The target was a Flavobacterium toxin of the RelE/ParE family, from a type II toxin-antitoxin system, and the sequence used may cover only one domain. Its binding site spanned helices and a neighbouring strand, with a hydrophobic patch bordered by charged side chains.

Target sequence: MRKVIISNRAKSNATRIFEYLEAKWSVRIKEEFADKLAKTIDTIRDNPESFPKSGINKNQYRCVVSKQTTLYYRFNSKEIRVLALFDTRMNPEKIKKIK

The starting binder was a nanobody: QVQLQESGGGLVQAGGSLRLSCAASGSIGKIDAMGWYRQAPGKQREFVAISRERGIDYAGSVKGRFTISRDNAKNTVYLQMNSLEPEDTAVYYCNVREFILGYWGQGTQVTVSA

This is the structural model for those sequences.
Amino acid sequence: MRKVIISNRAKSNATRIFEYLEAKWSVRIKEEFADKLAKTIDTIRDNPESFPKSGINKNQYRCVVSKQTTLYYRFNSKEIRVLALFDTRMNPEKIKKIK
Amino acid sequence: QVQLQESGGGLVQAGGSLRLSCAASGSIGKIDAMGWYRQAPGKQREFVAISRERGIDYAGSVKGRFTISRDNAKNTVYLQMNSLEPEDTAVYYCNVREFILGYWGQGTQVTVSA
């Protein structure tokens, strides 16, 4: 089973989404999203080739977590590396930093 | 690296009780949630109960019969299962979430005989 590594960028992205959801909606909405995100990562770990490749970089994949949030990752035989999360409610210019 | 040790499974007659425990150890930071899932033969793993920093949720099929509790000092979650029914027969899995990463135990068998 592959090890999952969360990049510093992805940690920051997730934290900002959590803060947004808790502030604008509720702790419950944030927790539901956190559960969904964890499930998504488990699904990626089981079948990392099952999601679309990113059009930006070779060997980069994307997985839709929710209507608003997409997770970007890379993997090899030993690891899955979560590179970034993009949320449409956040600044669109952050897409440029996924590379 | 996180290690989960589940215990408390076994064979019990319908109407009986069991208490499951799961202790998390190793290189773990802040635990954001601890919970229980179960899988009966030929079925998908299903949610049973979860204890989060701000709240507890149960699957409808176990609400009122099962109680989840947590000892944060020991990084341990418990599931008290009362009024057990044969339909509760399954392998019970502990799940621990650190931030956005989930860790799973190996499972403990619970068998409820009629």

Residues are numbered sequentially along each chain, not by an antibody scheme. All structures and effects described here came from computer prediction, and none was confirmed by experiment.

At the start, the binder's CDR3 loop laid Phe99, Ile100 and Leu101 on the hydrophobic patch. Its Arg52 and Arg97 paired with the target's Glu31 and Asp35, and its framework Trp104 hydrogen-bonded to the target's Asp42.

## Step 1: Arg52→Tyr and Arg97→Tyr

Binder Arg52, in CDR2, and Arg97, in CDR3, were both replaced by tyrosine. Each had formed salt bridges with the target's Glu31 and Asp35. Together the substitutions were predicted to be very harmful, and the nanobody could no longer be placed reliably. Removing two positive charges opposite an acidic surface was the likely cause, though their shares could not be separated.

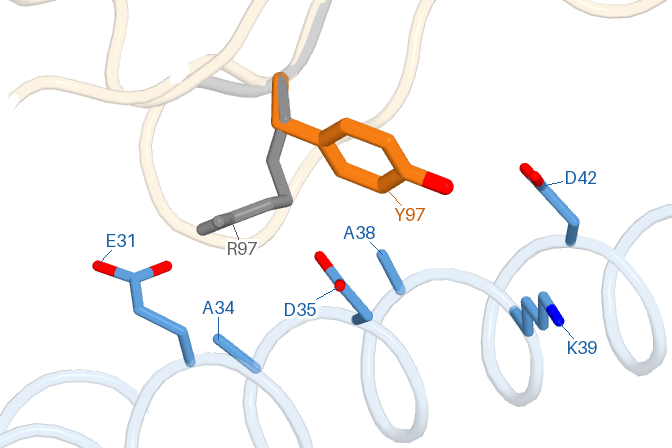
Arg97→Tyr, laid onto the earlier pose near target Glu31, Asp35 and Ala38, with the old side chain gray, the new one orange and target residues blue. Each close-up shows one of several predicted models, with close polar atoms joined by dashes; the text counts only contacts that most of the models share.

## Step 2: Leu101→Val

Leu101 in CDR3, which rested on the target's strand residues Val4 and Ile6, was shortened to valine. The change was a predicted gain and was carried forward. Valine kept both partners, so the contacts did not explain the benefit, although a compact branched side chain may have fitted the strand more easily.

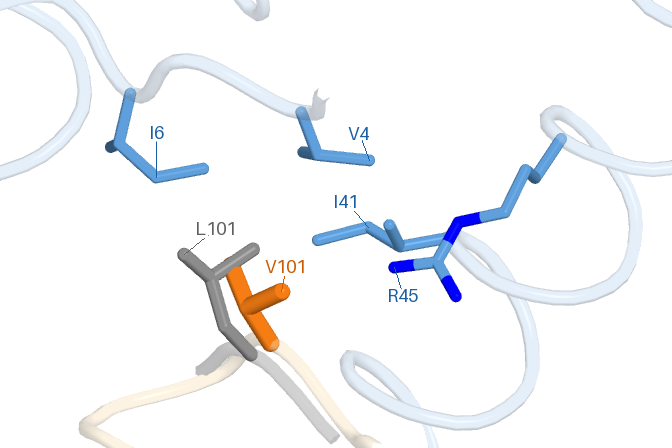
Leu101→Val beside target Val4 and Ile6.

## Step 3: Val101→Thr

Threonine took the place of binder Val101, which lay against the target's Val4 and Ile6. This was expected to hurt, and valine stayed. Thr101 lost Val4 and only grazed Ile6, while the binder's Arg54 lost a salt bridge to target Glu22. Threonine is shaped like valine but has a hydroxyl in place of a methyl, which suggested that this spot favored a nonpolar group.

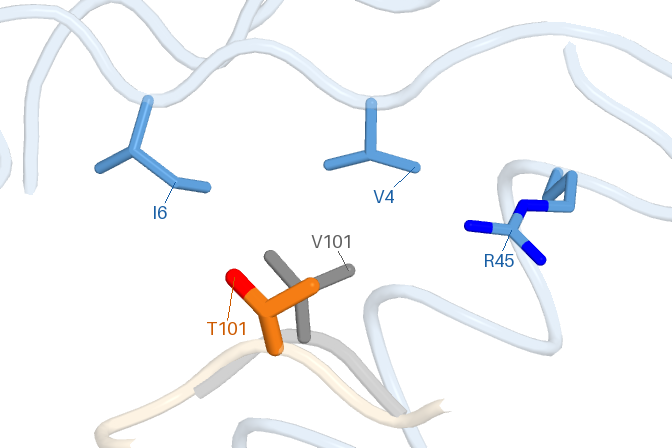
Val101→Thr beside target Val4 and Ile6.

## Step 4: Asp57→Ser

Asp57 in CDR2 became serine. It had paired with the target's Arg28 at the start, but had no stable partner in the best design so far. The result was a predicted loss, so aspartate was retained. Serine found no partner either, leaving the contacts uninformative. A loose attraction between the acid and Arg28 may have been lost.

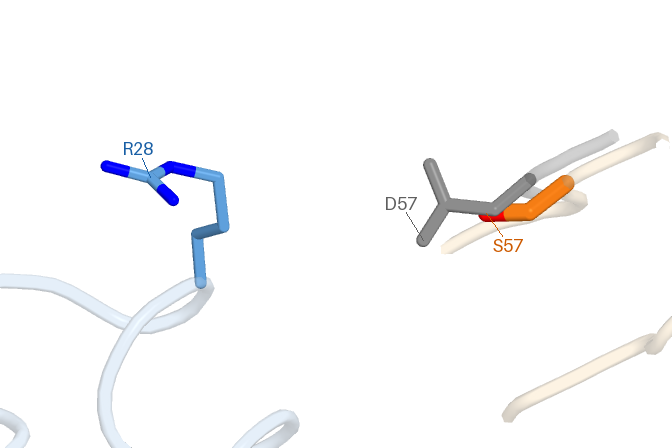
Asp57→Ser near target Arg28.

## Step 5: Phe99→Leu

The ring of CDR3 Phe99, which sat against the target's Lys11, Ala14 and Phe18, was exchanged for leucine. The substitution was expected to hurt badly and was dropped. Leucine reached the same residues, but the binder's Trp104 lost its hydrogen bond to target Asp42. A smaller side chain probably covered this surface less well than a flat aromatic ring.

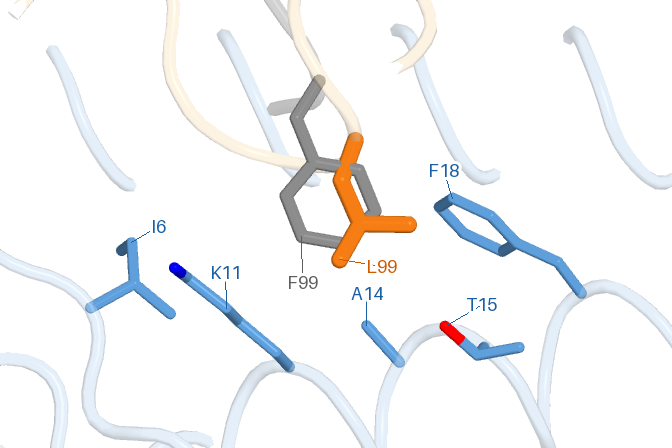
Phe99→Leu among target Lys11, Ala14 and Phe18.

## Step 6: Arg52→Asn and Arg97→Tyr

The binder's two arginines facing target Glu31 and Asp35 were changed, Arg52 to asparagine and Arg97 to tyrosine. A large predicted loss followed, with no dependable binding pose, and both arginines stayed. Asparagine and tyrosine can hydrogen-bond, but neutral donors apparently could not stand in for this pair of charges.

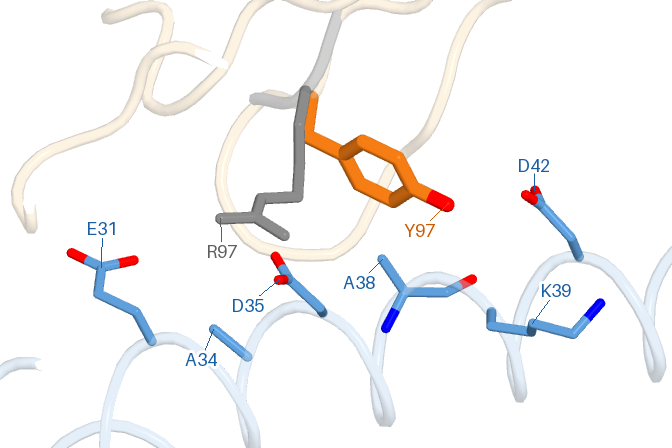
Arg97→Tyr, laid onto the earlier pose near target Glu31, Asp35 and Ala38.

## Step 7: Phe99→Ala

Binder Phe99, the contact for target Lys11, Ala14 and Phe18, was cut back to alanine. This was predicted to be severely harmful and was set aside. The variant had no trustworthy placement on the target, as might be expected if the ring anchored CDR3 and a methyl group left its space empty.

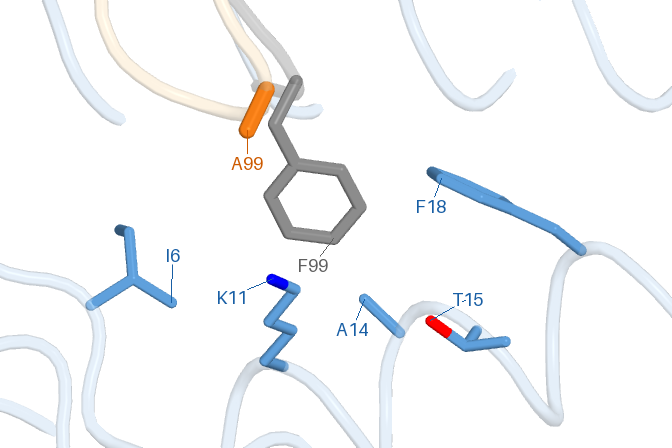
Phe99→Ala, laid onto the earlier pose near target Lys11, Ala14 and Phe18.

## Step 8: Arg54→His and Gly102→Ser

Arg54 in CDR2 became histidine, and Gly102 in CDR3 became serine. The arginine had touched target Val27 and formed a salt bridge with Glu22, while the glycine backbone had hydrogen-bonded to target Arg45. The pair was predicted to be helpful, and both were kept.

His54 gave up the salt bridge, stayed on Val27 and added a backbone hydrogen bond to target Glu31. Ser102 preserved the bond to Arg45. The new bond may have helped, or serine may have steadied the loop, but neither substitution was tested alone.

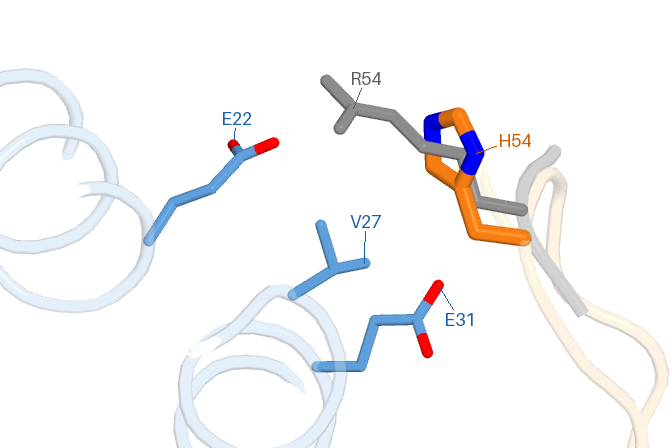
Arg54→His near target Glu22, Val27 and Glu31.

## Step 9: Arg97→Ser

Serine replaced binder Arg97, which at this stage touched target Ala34 and formed a salt bridge with Asp35. The outcome was a large predicted loss, and arginine remained. Ser97 made no lasting contact, and the binder's Arg52 lost its bridge to target Glu31. A new hydrogen bond from binder Ser102 to target Asp42 did not compensate. Serine probably lacked both the reach and the charge for this position.

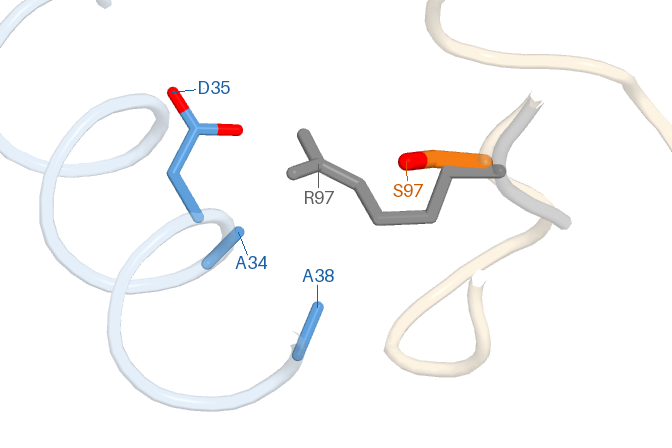
Arg97→Ser opposite target Ala34, Asp35 and Ala38.

## Step 10: Phe99→Leu

Leucine was tried at binder position 99, now alongside His54 and Ser102. The phenylalanine still lay on target Lys11, Ala14 and Phe18. The change was predicted to be very harmful here too and was discarded. This time leucine missed Ala14 while the Trp104 hydrogen bond survived, pointing to poorer local packing as the shared cause.

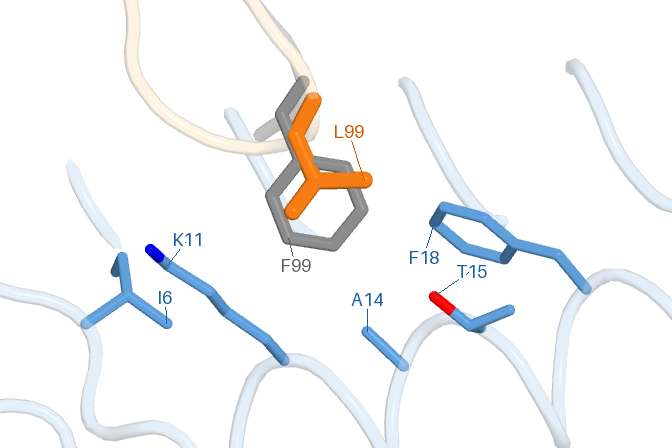
Phe99→Leu near target Lys11, Ala14 and Phe18.

## Step 11: Ile100→Pro

Ile100 in CDR3, nestled among the target's Ile6, Phe18, Leu37 and Ile41, was changed to proline. That was expected to hurt greatly, so isoleucine stayed. Proline reached only Ile6 and Ile41, and binder Phe99 shifted from target Lys11 and Ala14 to Ala34 and Leu37. The short, rigid ring probably underfilled the pocket and distorted the loop.

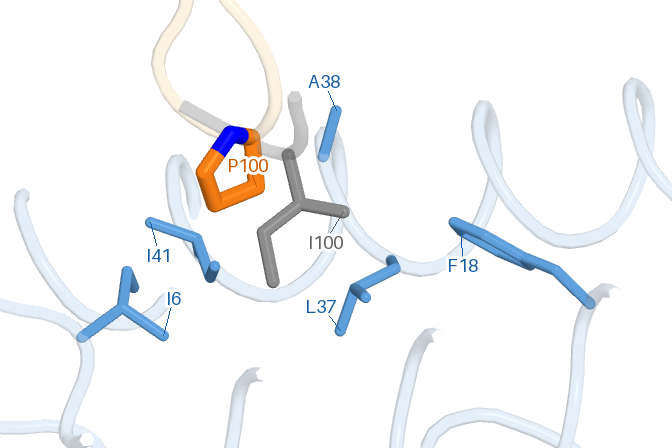
Ile100→Pro among target Ile6, Phe18, Leu37 and Ile41.

## Step 12: Val101→Asn

Binder Val101, lying on target Val4 and Ile6, was swapped for asparagine. The predicted loss was large, and the swap was not kept. Asn101 touched Val4 and hydrogen-bonded to its backbone, but left Ile6. As with threonine, polarity seemed to suit this surface poorly, even with a new hydrogen bond.

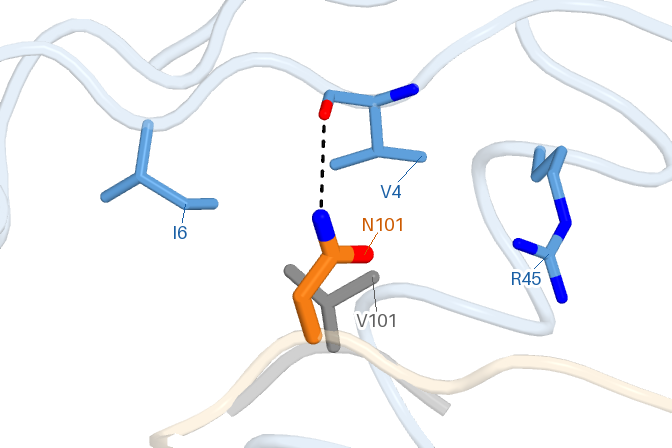
Val101→Asn beside target Val4 and Ile6.

## Step 13: Ile100→Phe

Phenylalanine was put in place of binder Ile100, which contacted target Ile6, Phe18, Leu37 and Ile41. It was predicted to be harmful, though less so than proline, and was dropped. The ring traded Phe18 for Ala14, and binder Arg97 came away from target Ala34. The pocket apparently suited a branched aliphatic shape better than a bulky ring.

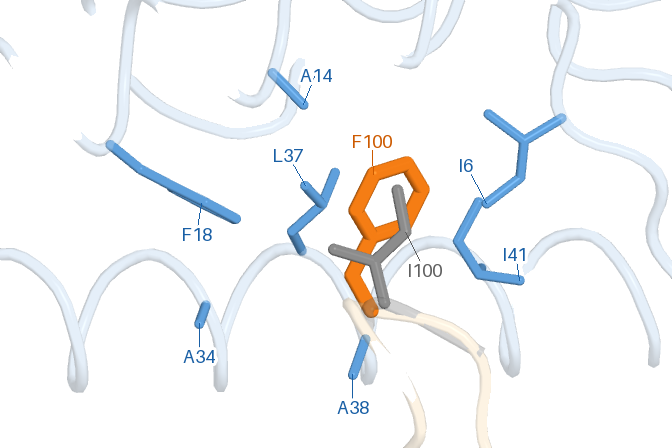
Ile100→Phe among target Ile6, Ala14, Phe18, Leu37 and Ile41.

## Step 14: Phe99→Met

Methionine replaced binder Phe99 against target Lys11, Ala14 and Phe18. This brought a large predicted loss, and phenylalanine stayed. Met99 kept Lys11 and Phe18 but not Ala14. Together with the leucine and alanine results, this suggested that hydrophobicity was not enough without the breadth of the ring.

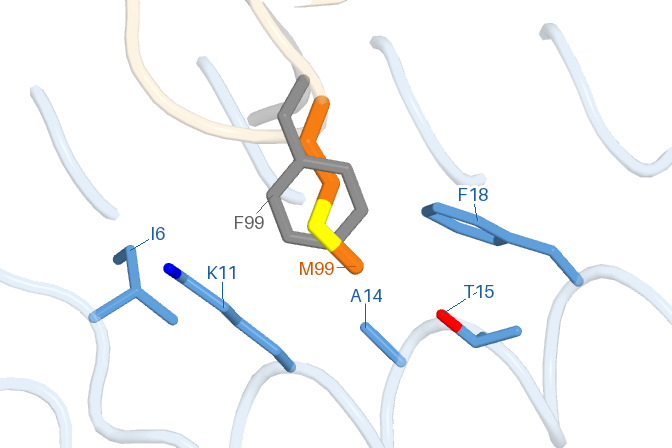
Phe99→Met near target Lys11, Ala14 and Phe18.

## Step 15: Gly55→Ser

Gly55 in CDR2, which only brushed the target's Glu31, became serine. The substitution was expected to help and joined the best design so far. Ser55 hydrogen-bonded to Glu31, while binder Arg52 gave up its salt bridge to that residue. A small polar side chain close to the acid probably provided a better-placed interaction.

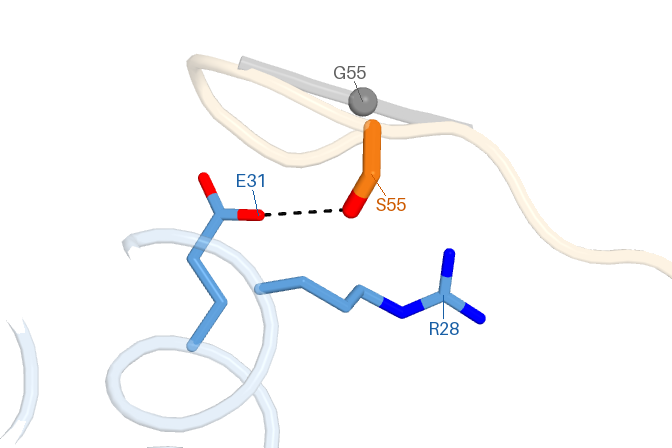
Gly55→Ser near target Arg28 and Glu31.

## Step 16: Ser55→Ile and Ile100→Leu

Binder Ser55, hydrogen-bonded to target Glu31, became isoleucine. At the same time Ile100, in the pocket of target Ile6, Phe18, Leu37 and Ile41, became leucine. The combination was predicted to be harmless but offered no advantage, so it was not adopted.

Ile55 lay against target Val27 and Arg28 and bonded to Glu31 through its backbone. Leu100 exchanged target Ile6 for Ala34, and binder Phe99 lost touch with target Phe18. Both substitutions may have been tolerated, or a gain from one may have masked a loss from the other.

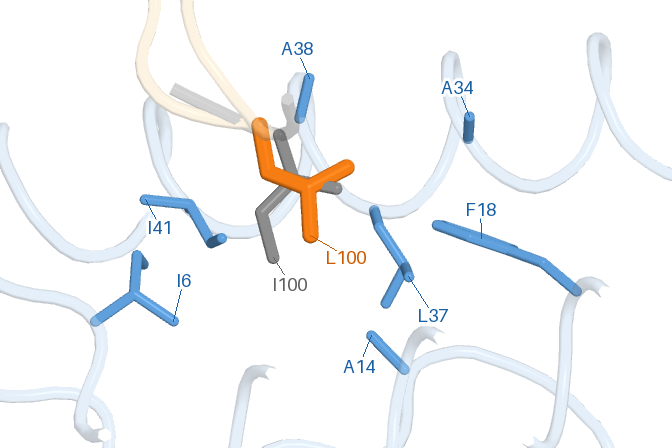
Ile100→Leu among target Ile6, Phe18, Ala34, Leu37 and Ile41.

## Step 17: Arg97→Tyr

Binder Arg97 alone was changed to tyrosine. It had run along target Ala34, Asp35 and Ala38, with a salt bridge to Asp35. The change was expected to hurt badly and was rejected. Tyrosine still touched Asp35 and Ala38 but could not form the salt bridge. Since both small serine and large tyrosine fared poorly, the missing charge was the likeliest reason. This substitution could also have accounted for much of the loss in steps 1 and 6.

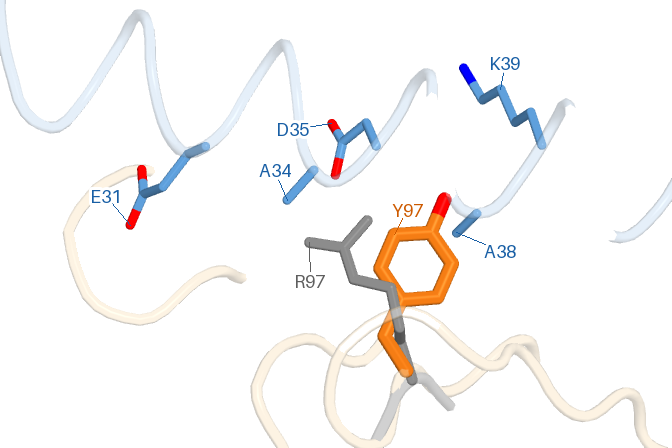
Arg97→Tyr opposite target Ala34, Asp35 and Ala38.

## The final design

The best design overall came from step 15 and carried Arg54→His, Gly55→Ser, Leu101→Val and Gly102→Ser. It was a large predicted gain over the start, with a confidently modelled interface.

Final sequence: QVQLQESGGGLVQAGGSLRLSCAASGSIGKIDAMGWYRQAPGKQREFVAISREHSIDYAGSVKGRFTISRDNAKNTVYLQMNSLEPEDTAVYYCNVREFIVSYWGQGTQVTVSA

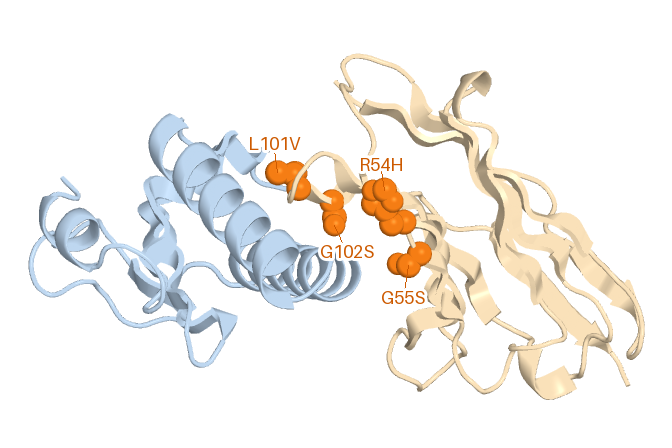
The whole final complex, with the target pale blue, the binder pale orange and the side chains that differ from the start as orange spheres.

## What the predictions favor

On the hydrophobic patch, the predictions favored three distinct shapes in CDR3. Position 99 did best with phenylalanine against target Lys11, Ala14 and Phe18. Position 100 suited isoleucine among target Ile6, Phe18, Leu37 and Ile41, with leucine a possible alternative. Position 101 preferred a compact, nonpolar valine on target Val4 and Ile6.

On the charged border, they favored arginine at binder position 97 facing target Asp35, serine over glycine at 55 beside target Glu31, and aspartate at 57 near target Arg28. Binder Arg52 also paired with Asp35 but was never changed alone, and His54 and Ser102 were supported only as a pair.

The changes to avoid, according to the predictions, were removing the charge at 97, replacing the ring at 99, putting proline or phenylalanine at 100, and introducing a polar side chain at 101.